Designing a minibinder against holo-[acyl-carrier-protein] synthase

The binder covers a surface of bacterial holo-[acyl-carrier-protein] synthase formed mostly by beta strands, with loops and short stretches of helix at its edges. It is a helical minibinder of 91 residues.

Target sequence: MEIGVDIVEIDRIKKAVNNENFIRKIFTKEEINSIKQKKGESLYRHVAGRFAAKEAVSKVLGTGIGFFRWKDIEILPDKFGKPVVRLYGKALELAESRGFTRLLVSISHCRDYAVAFSMAEGGVKDESGKSFDDEADRQEGH

Starting binder: MDVFEQLKKQVEELMEKLKVSEKDKKEIYKELEKFKKDKDAFKKAMEYLAEIAILLAKAGGKSSNIEEVKEAIRKAMKELAEEYKKLKKKQ

This is the structural model for those sequences.
Amino acid sequence: MEIGVDIVEIDRIKKAVNNENFIRKIFTKEEINSIKQKKGESLYRHVAGRFAAKEAVSKVLGTGIGFFRWKDIEILPDKFGKPVVRLYGKALELAESRGFTRLLVSISHCRDYAVAFSMAEGGVKDESGKSFDDEADRQEGH
Amino acid sequence: MDVFEQLKKQVEELMEKLKVSEKDKKEIYKELEKFKKDKDAFKKAMEYLAEIAILLAKAGGKSSNIEEVKEAIRKAMKELAEEYKKLKKKQ
């Protein structure tokens, strides 16, 4: 079992969110689309939450972000609104090489902070041979 | 590196990032030692992580309502624990 945790001050995000280079470096096109409608504090909280989540996931992978791109970790809500991690590129290769079968993430925030937790478990592969989203081609549009 | 050492390293980095006081560091290290010494630590991992995260947020906080922070963190950890249980049942 591997565990990651990160905490991000939302005030840092307020200062950074208007920097287009920051947003494009960190987030996939799909992640940007998912927050387009949000404004004010809602925008800052959601951006902070996903940033913290990417940090937490990178700690589970054990190398930090420098080994792969921020965009190699994508976090989007499922149909119930729960965050789901999808890995691409070198992040996906690393997770597969370590035998991780599932990577989970949880995000919370309050007024001043976003907190993210992540965990991975290796061992049992399902019969389909998939442990994560293996749609690596999805990143070609970004 | 084992799970405890990975967590300790992550927590130490967060304490520096959040400029945690020496008083609050002592409290956080005490919780880390409980985790290290607990023979059931992996069963209670989510509880230890939640308490450590609460202490970190409190120590780095400016004017947060501490009860709001506790509620948010514990809710997130409960959700993660539920997802983990679903994963184990499918195995």

Nothing here is measured: the structures are computed, and each effect on binding is a judgment drawn from how a model rates the predicted interface. Every trial mutates the binder and is compared with the current lead, initially the starting design.

Trial 1. Binder K88, in helix 4, forms a salt bridge with target E121. Would K88Q count as an affinity-maturing mutation? Result: No, predicted affinity stays about flat, and the lead is unchanged. Glutamine makes no lasting contact with the target, which suggests that this bridge contributes little.

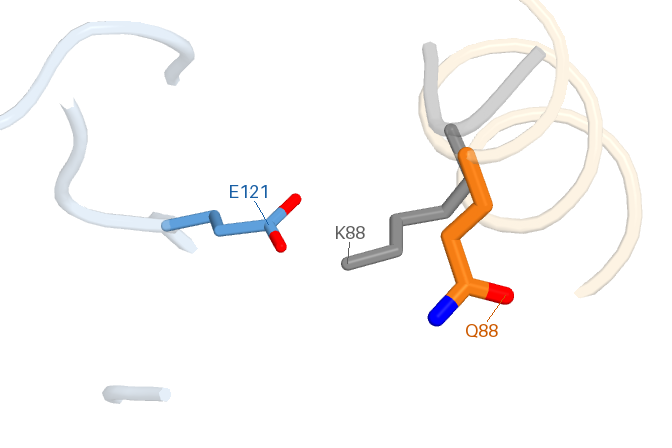
K88Q beside target E121, with the old side chain gray, the new one orange and target residues blue. Dashes in these pictures mark polar contacts in a single prediction; the discussion ignores those that don't recur across predictions.

Trial 2. Binder Y84, in helix 4, rests against target M119 and E121 and hydrogen-bonds to the latter. Would Y84K be a step backward? Result: Yes, predicted binding worsens. Lysine still reaches M119 but loses E121, despite their opposite charges. A broad ring probably covers this patch better than a thin, flexible chain.

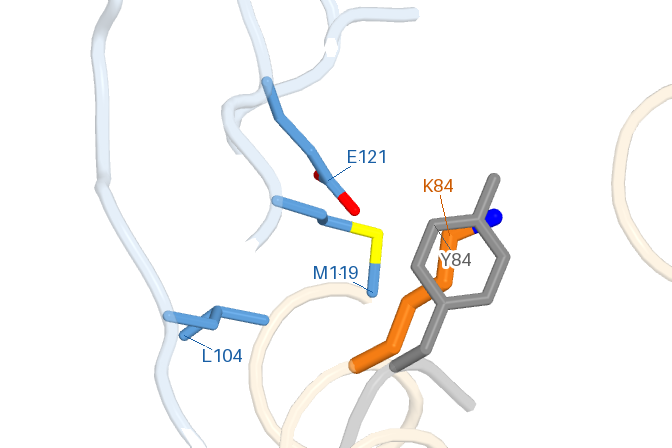
Y84K with target L104, M119 and E121.

Trial 3. In binder helix 1, L14 lies against target V5 and D6, and L18 against target E9. Binder A45, in helix 3, grazes target M1 and I3. Would L14F/L18R/A45E outcompete the current lead? Result: No, it is predicted to lose. The model cannot place this variant reliably. Added bulk or charge near nonpolar residues may be responsible, but the mutations cannot be judged separately.

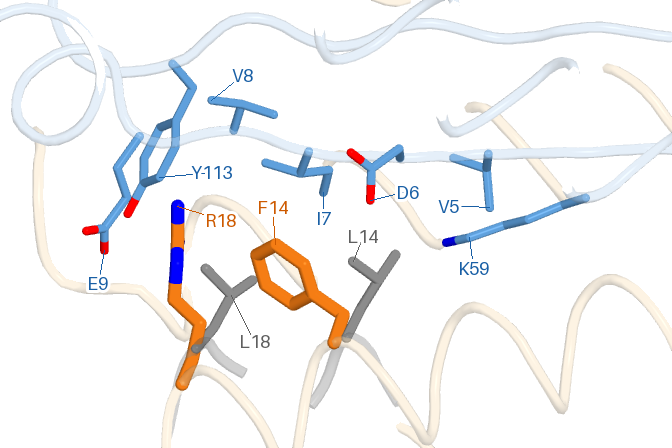
L14F and L18R laid onto the earlier pose, near target V5, D6, I7, E9 and Y113.

Trial 4. Binder Q10, in helix 1, hydrogen-bonds to the backbone of target I3 and V5 and touches G4 and K59. If Q10H were made, would binding suffer? Result: Yes, it is expected to suffer, and no dependable pose emerges. Glutamine's amide can both donate and accept hydrogen bonds along a strand edge, and a rigid histidine ring probably cannot match its geometry.

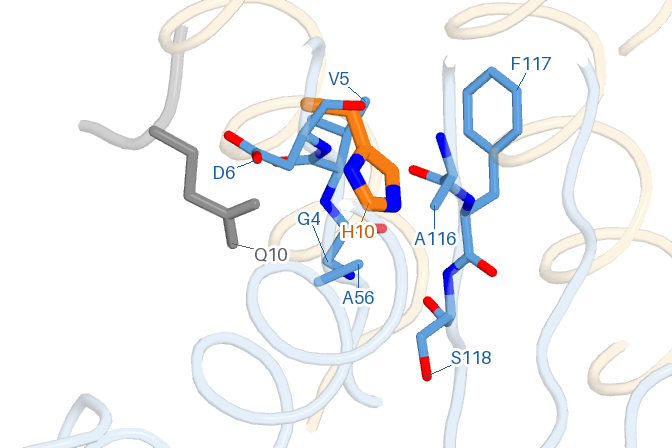
Q10H laid onto the earlier pose, near target G4, V5, D6 and F117.

Trial 5. Binder Q6, in helix 1, hydrogen-bonds to target E2. Binder Y84 and the terminal Q91 both hydrogen-bond to target E121, and Y84 also covers target M119. What does Q6L/Y84A/Q91H do to affinity? Result: It sharply reduces predicted affinity, leaving the pose uncertain. Losing the tyrosine ring fits trial 2, but leucine's inability to hydrogen-bond, or the terminal change, could also matter.

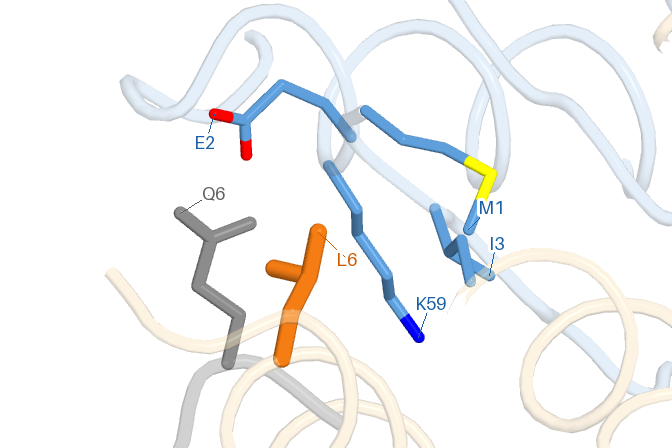
Q6L laid onto the earlier pose, near target M1, E2, I3 and K59.

Trial 6. In binder helix 1, V3 skims target M1 and I3, while Q6 bonds to target E2. Binder I73, in helix 4, sits on target V115 and F117. Does V3M/Q6N/I73V lose affinity? Result: No, it makes a large predicted gain and becomes the current lead. M3 settles against target M1 and I3, and V73 keeps isoleucine's partners. N6 retains E2 and adds a hydrogen bond to the target K59 backbone. Closer packing and a better-placed amide are both plausible causes, and this trial cannot separate them.

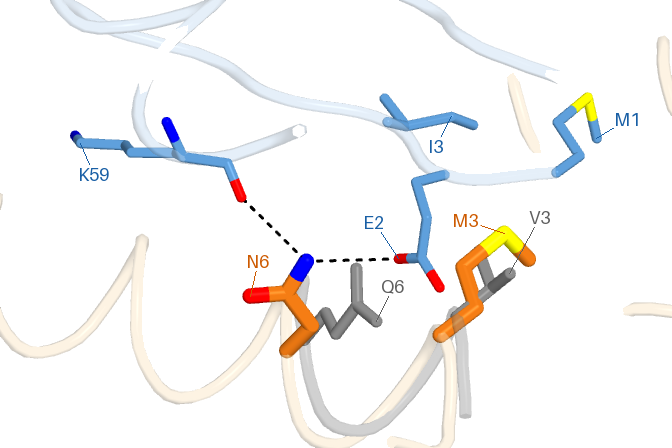
V3M and Q6N with target M1, E2, I3 and K59.

Trial 7. Binder L14 contacts target V5 and D6. Binder E68, in helix 4, touches target C110 and hydrogen-bonds to the R111 backbone. Would L14R/E68M mature affinity? Result: No, predicted affinity erodes badly. M68 lies against target C110 and R111. R14 bonds to the target I7 backbone but brings positive charge close to target R12. Binder K17 loses its salt bridge to target D6, and binder A53 and L56 leave target F117 and I7. Repulsion and disturbed packing may outweigh the new bond, though neither mutation is isolated.

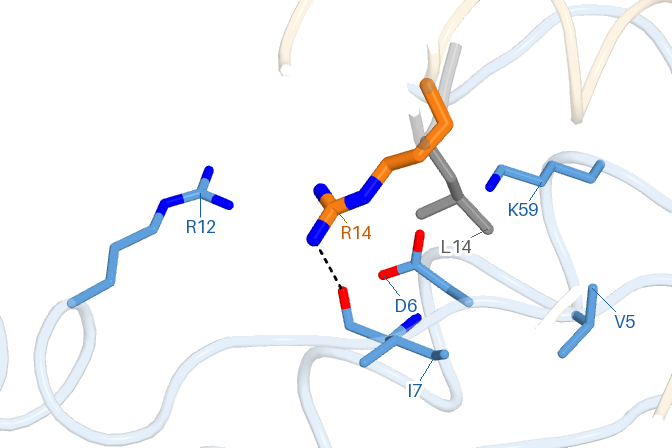
L14R with target V5, D6, I7, R12 and K59.

Trial 8. Binder N6 hydrogen-bonds to target E2 and the K59 backbone. Would N6E set this binder back? Result: Yes, modelled binding becomes much worse. Glutamate only brushes those residues. The likely reason is that it lacks an amide's hydrogen-bond donor and puts negative charge beside the acidic E2.

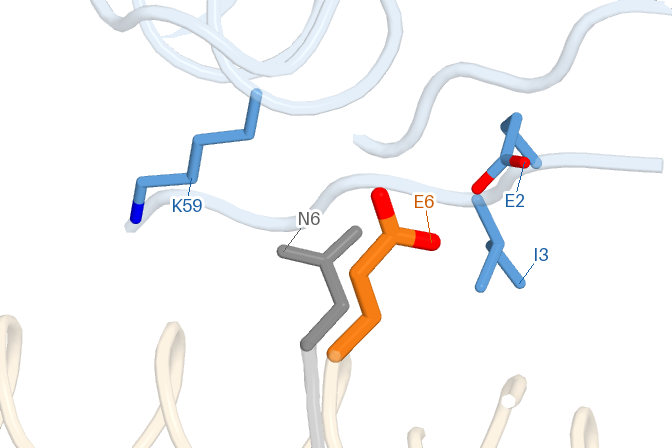
N6E with target E2, I3 and K59.

Trial 9. Binder Q10 bonds to the target's I3 and V5 backbone, the binder's loop residue K62 grazes target D11, D112 and Y113, and binder E68 contacts target C110 and R111. Would Q10A/K62P/E68K outcompete the current lead? Result: No, it is predicted to lose by a wide margin, and its placement is unreliable. Alanine cannot make glutamine's side-chain bonds, proline constrains the loop, and lysine could repel target R111. Any of these may contribute.

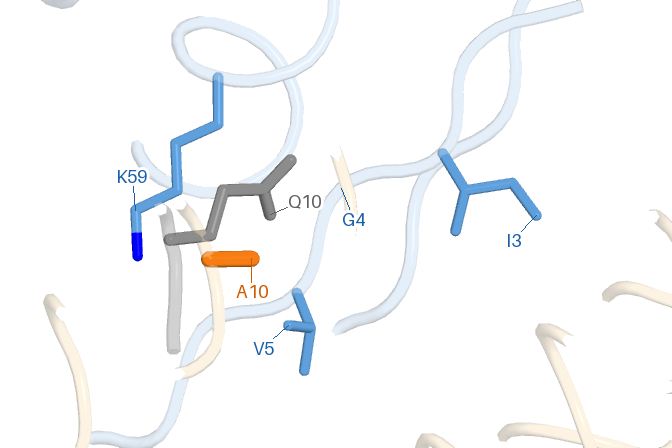
Q10A laid onto the earlier pose, near target I3, G4, V5 and K59.

Trial 10. Binder S64, in the loop before helix 4, hydrogen-bonds to target D112. If S64I were made, would binding suffer? Result: No, predicted binding improves, and this variant becomes the current lead. Isoleucine gives up the bonds to D112 and leans on target Y113. Nonpolar contact with that ring may be worth more than hydrogen bonds that water can readily replace.

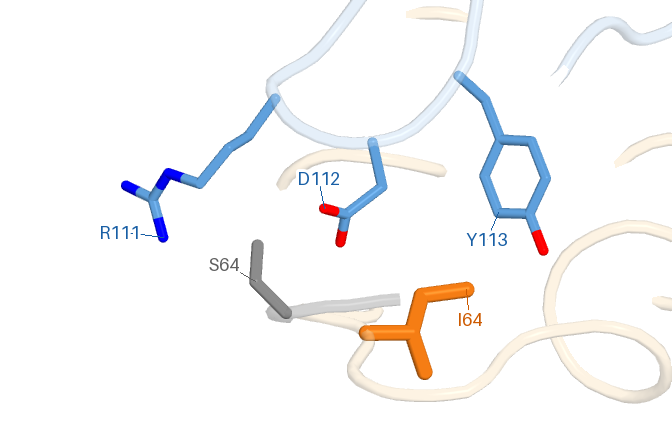
S64I with target R111, D112 and Y113.

Trial 11. Binder Q10 holds the target backbone at I3 and V5, and binder M46, in helix 3, touches target M119. What does Q10D/M46A do to affinity? Result: It greatly reduces computed affinity, and the model finds no convincing pose. Aspartate is shorter than glutamine and cannot donate to a backbone carbonyl, while alanine removes nonpolar bulk. The result agrees with the earlier Q10 variants, though M46A may share the blame.

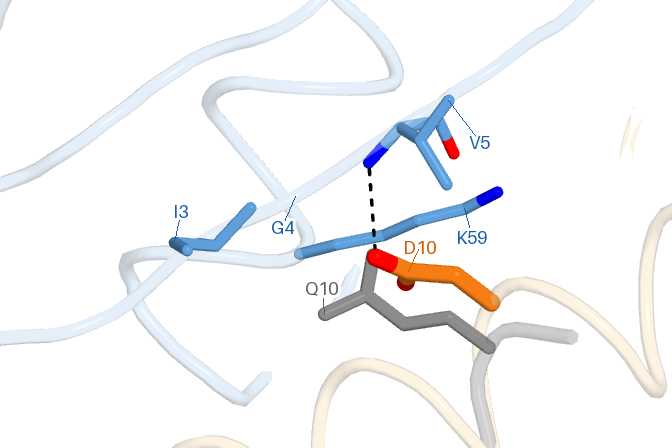
Q10D with target I3, G4, V5 and K59.

Trial 12. Binder K17, in helix 1, forms a salt bridge with target D6 and a hydrogen bond to the I7 backbone, while lying near the like-charged target R12. Does K17W lose affinity? Result: Yes, the predicted loss is large, with no trustworthy pose. Tryptophan would relieve any repulsion, but this polar spot probably suits a slender chain with an amine tip better than a bulky ring.

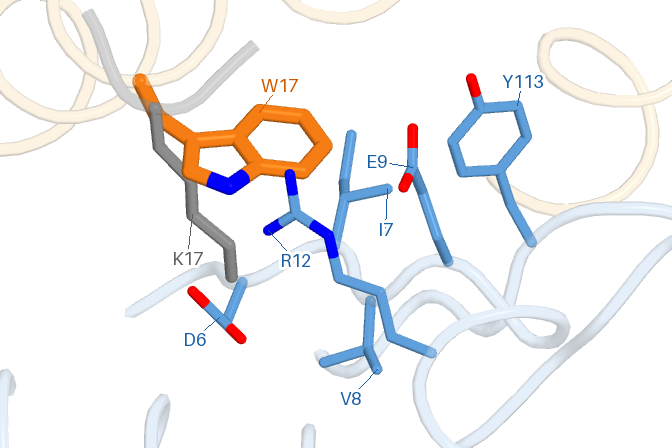
K17W with target D6, I7, E9 and R12.

Trial 13. Binder K43 and Y48, both in helix 3, have no persistent contact with the target. Would K43E/Y48H be an affinity-maturing change? Result: Yes, predicted affinity rises, making this the current lead. Neither new residue engages the target. Elsewhere, binder F42, M46 and V69 pick up target M1, I3 and C110 respectively, while binder A72 and A76 lose contacts. The effect may be indirect, and the contacts do not explain it.

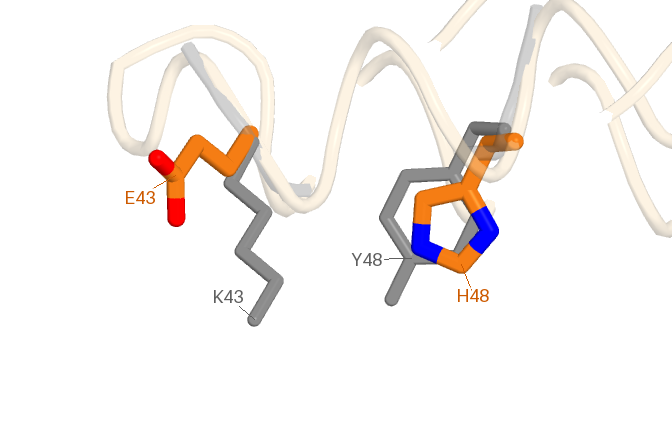
K43E and Y48H, with no target residue close enough to be drawn.

Trial 14. Binder G60, in helix 3, makes a backbone hydrogen bond to target Y113. In binder helix 4, A76 skims target S106, I107 and S108, while E83 touches target L104 and forms a salt bridge with K82. Would G60D/A76L/E83V be a step backward? Result: Yes, predicted binding worsens greatly, and the binder cannot be placed with confidence. Crowding at the two small residues or loss of the bridge could each be the cause.

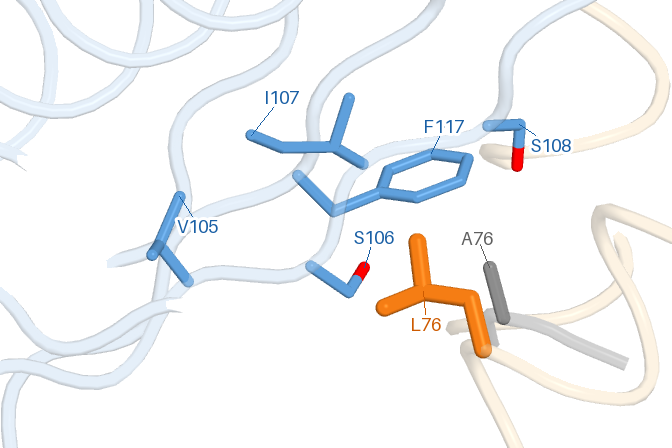
A76L laid onto the earlier pose, near target S106, I107, S108 and F117.

Trial 15. Binder A76 lies just above target S106, I107 and S108. Would A76F outcompete the current lead? Result: No, it is expected to fall far behind. The ring meets target S106 and F117, but binder M46 loses target I3 and M119, and binder V73 loses target V115. A large side chain probably props the helices away from the sheet, which would also fit the A76L variant.

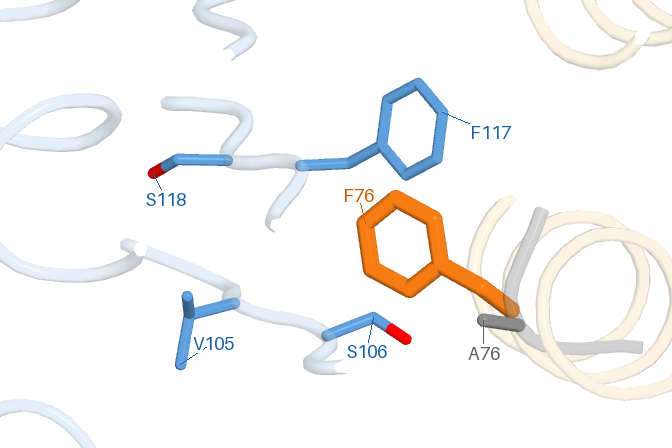
A76F with target V105, S106, F117 and S118, the old binder laid onto the new pose.

Trial 16. Binder L56, in helix 3, rests on target I7, and binder I64 now only grazes target D112. If L56Q/I64F were made, would binding suffer? Result: Yes, heavily, according to the prediction. F64 contacts target D112 and Y113, but Q56 lets go of the target, and binder F42 and M46 lose or change partners. Removing I7's nonpolar neighbor is a plausible cause, although the larger loop residue may also shift the binder.

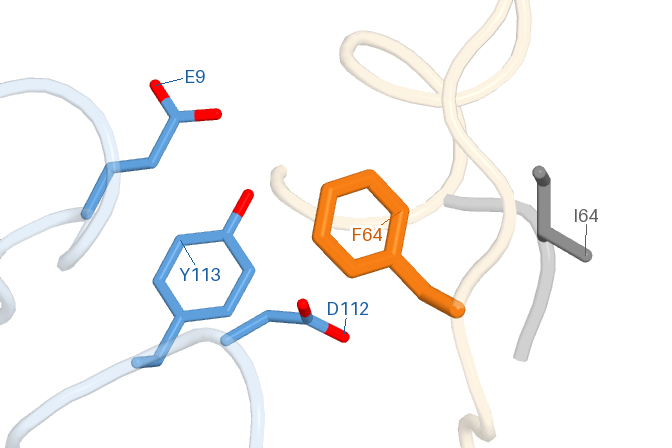
I64F with target E9, D112 and Y113, the old binder laid onto the new pose.

Trial 17. Binder M3 lies against target M1 and I3. What does the reversion M3V do to affinity? Result: It leaves predicted affinity about the same, so the lead keeps methionine. Valine contacts I3 but not M1. This suggests that the gain in trial 6 owed more to Q6N or I73V, though the surrounding sequence has since changed.

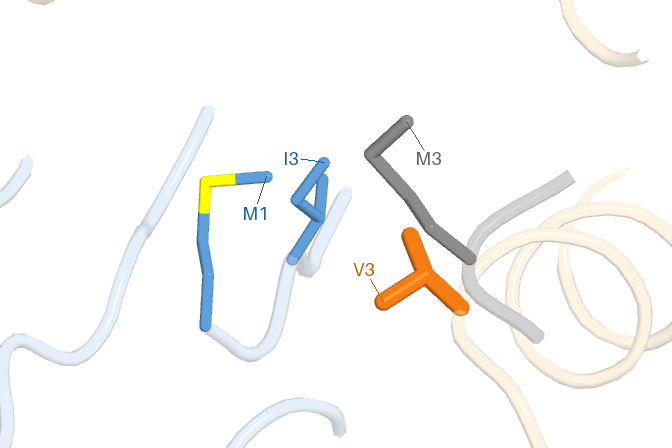
M3V with target M1 and I3.

Trial 18. Binder L18 makes only glancing contact with target I7, E9 and Y113. Does L18F lose affinity? Result: No, it gains predicted affinity and becomes the current lead. Phenylalanine fits against those same residues, probably filling space that leucine left open. Binder A76 regains a backbone hydrogen bond to target S106. Binder K17 loses its bridge to target D6, so that bridge seems dispensable.

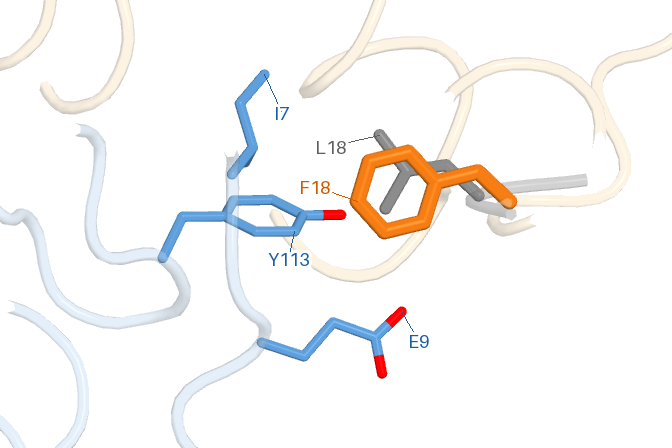
L18F with target I7, E9 and Y113.

Trial 19. Binder L14 now just brushes target V5, D6, I7 and K59, and binder A53, in helix 3, sits on target F117. Would L14Y/A53I mature affinity? Result: No, predicted affinity drops steeply. Y14 hydrogen-bonds to target D6 and K59, and I53 reaches target V5, I7 and F117. However, binder K17 and L56 lose target I7, and binder F18 loses target E9. Extra bulk at either position may displace well-fitted neighbors.

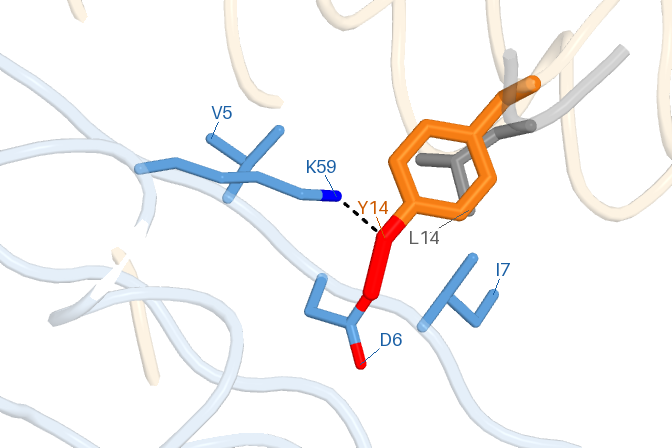
L14Y with target V5, D6, I7 and K59.

The best design overall is the lead from trial 18, carrying V3M/Q6N/L18F/K43E/Y48H/S64I/I73V. Its interface is modelled with confidence, and it is predicted to bind far better than the starting design.

Final binder: MDMFENLKKQVEELMEKFKVSEKDKKEIYKELEKFKKDKDAFEKAMEHLAEIAILLAKAGGKSINIEEVKEAVRKAMKELAEEYKKLKKKQ

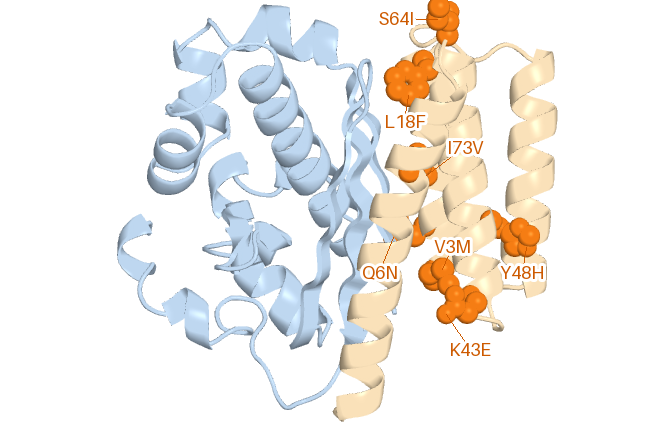
The final complex, with the target pale blue, the binder pale orange and side chains that differ from the start as orange spheres.

What does this target want from a binder? Along its N-terminal strand, the predictions favor well-placed hydrogen bonds from helix 1: asparagine at binder position 6 for target E2 and the K59 backbone, glutamine at 10 for the target I3 and V5 backbone, and lysine at 17 for the target I7 backbone. Phenylalanine at binder position 18 suits the space by target I7, E9 and Y113.

Across the sheet, the predictions favor a close nonpolar fit. Binder L49, A53, V73, A76, M77 and L80 surround target F117, binder F42, M46 and Y84 cover target M119, and binder L56 meets target I7. Several of these were never varied, so their role is inferred from contacts alone. Isoleucine is preferred to serine at binder position 64, although its contact with target Y113 does not persist. Positions 3 and 88 tolerate the substitutions tried.

On the binder, the predictions argue against glutamate at 6, histidine at 10, tryptophan at 17, phenylalanine at 76 and lysine at 84. Larger residues at 14 and 53 and a polar one at 56 also fare poorly, though only in combinations. Added bulk is favored where there appears to be room, and disfavored where it costs neighboring residues their contacts.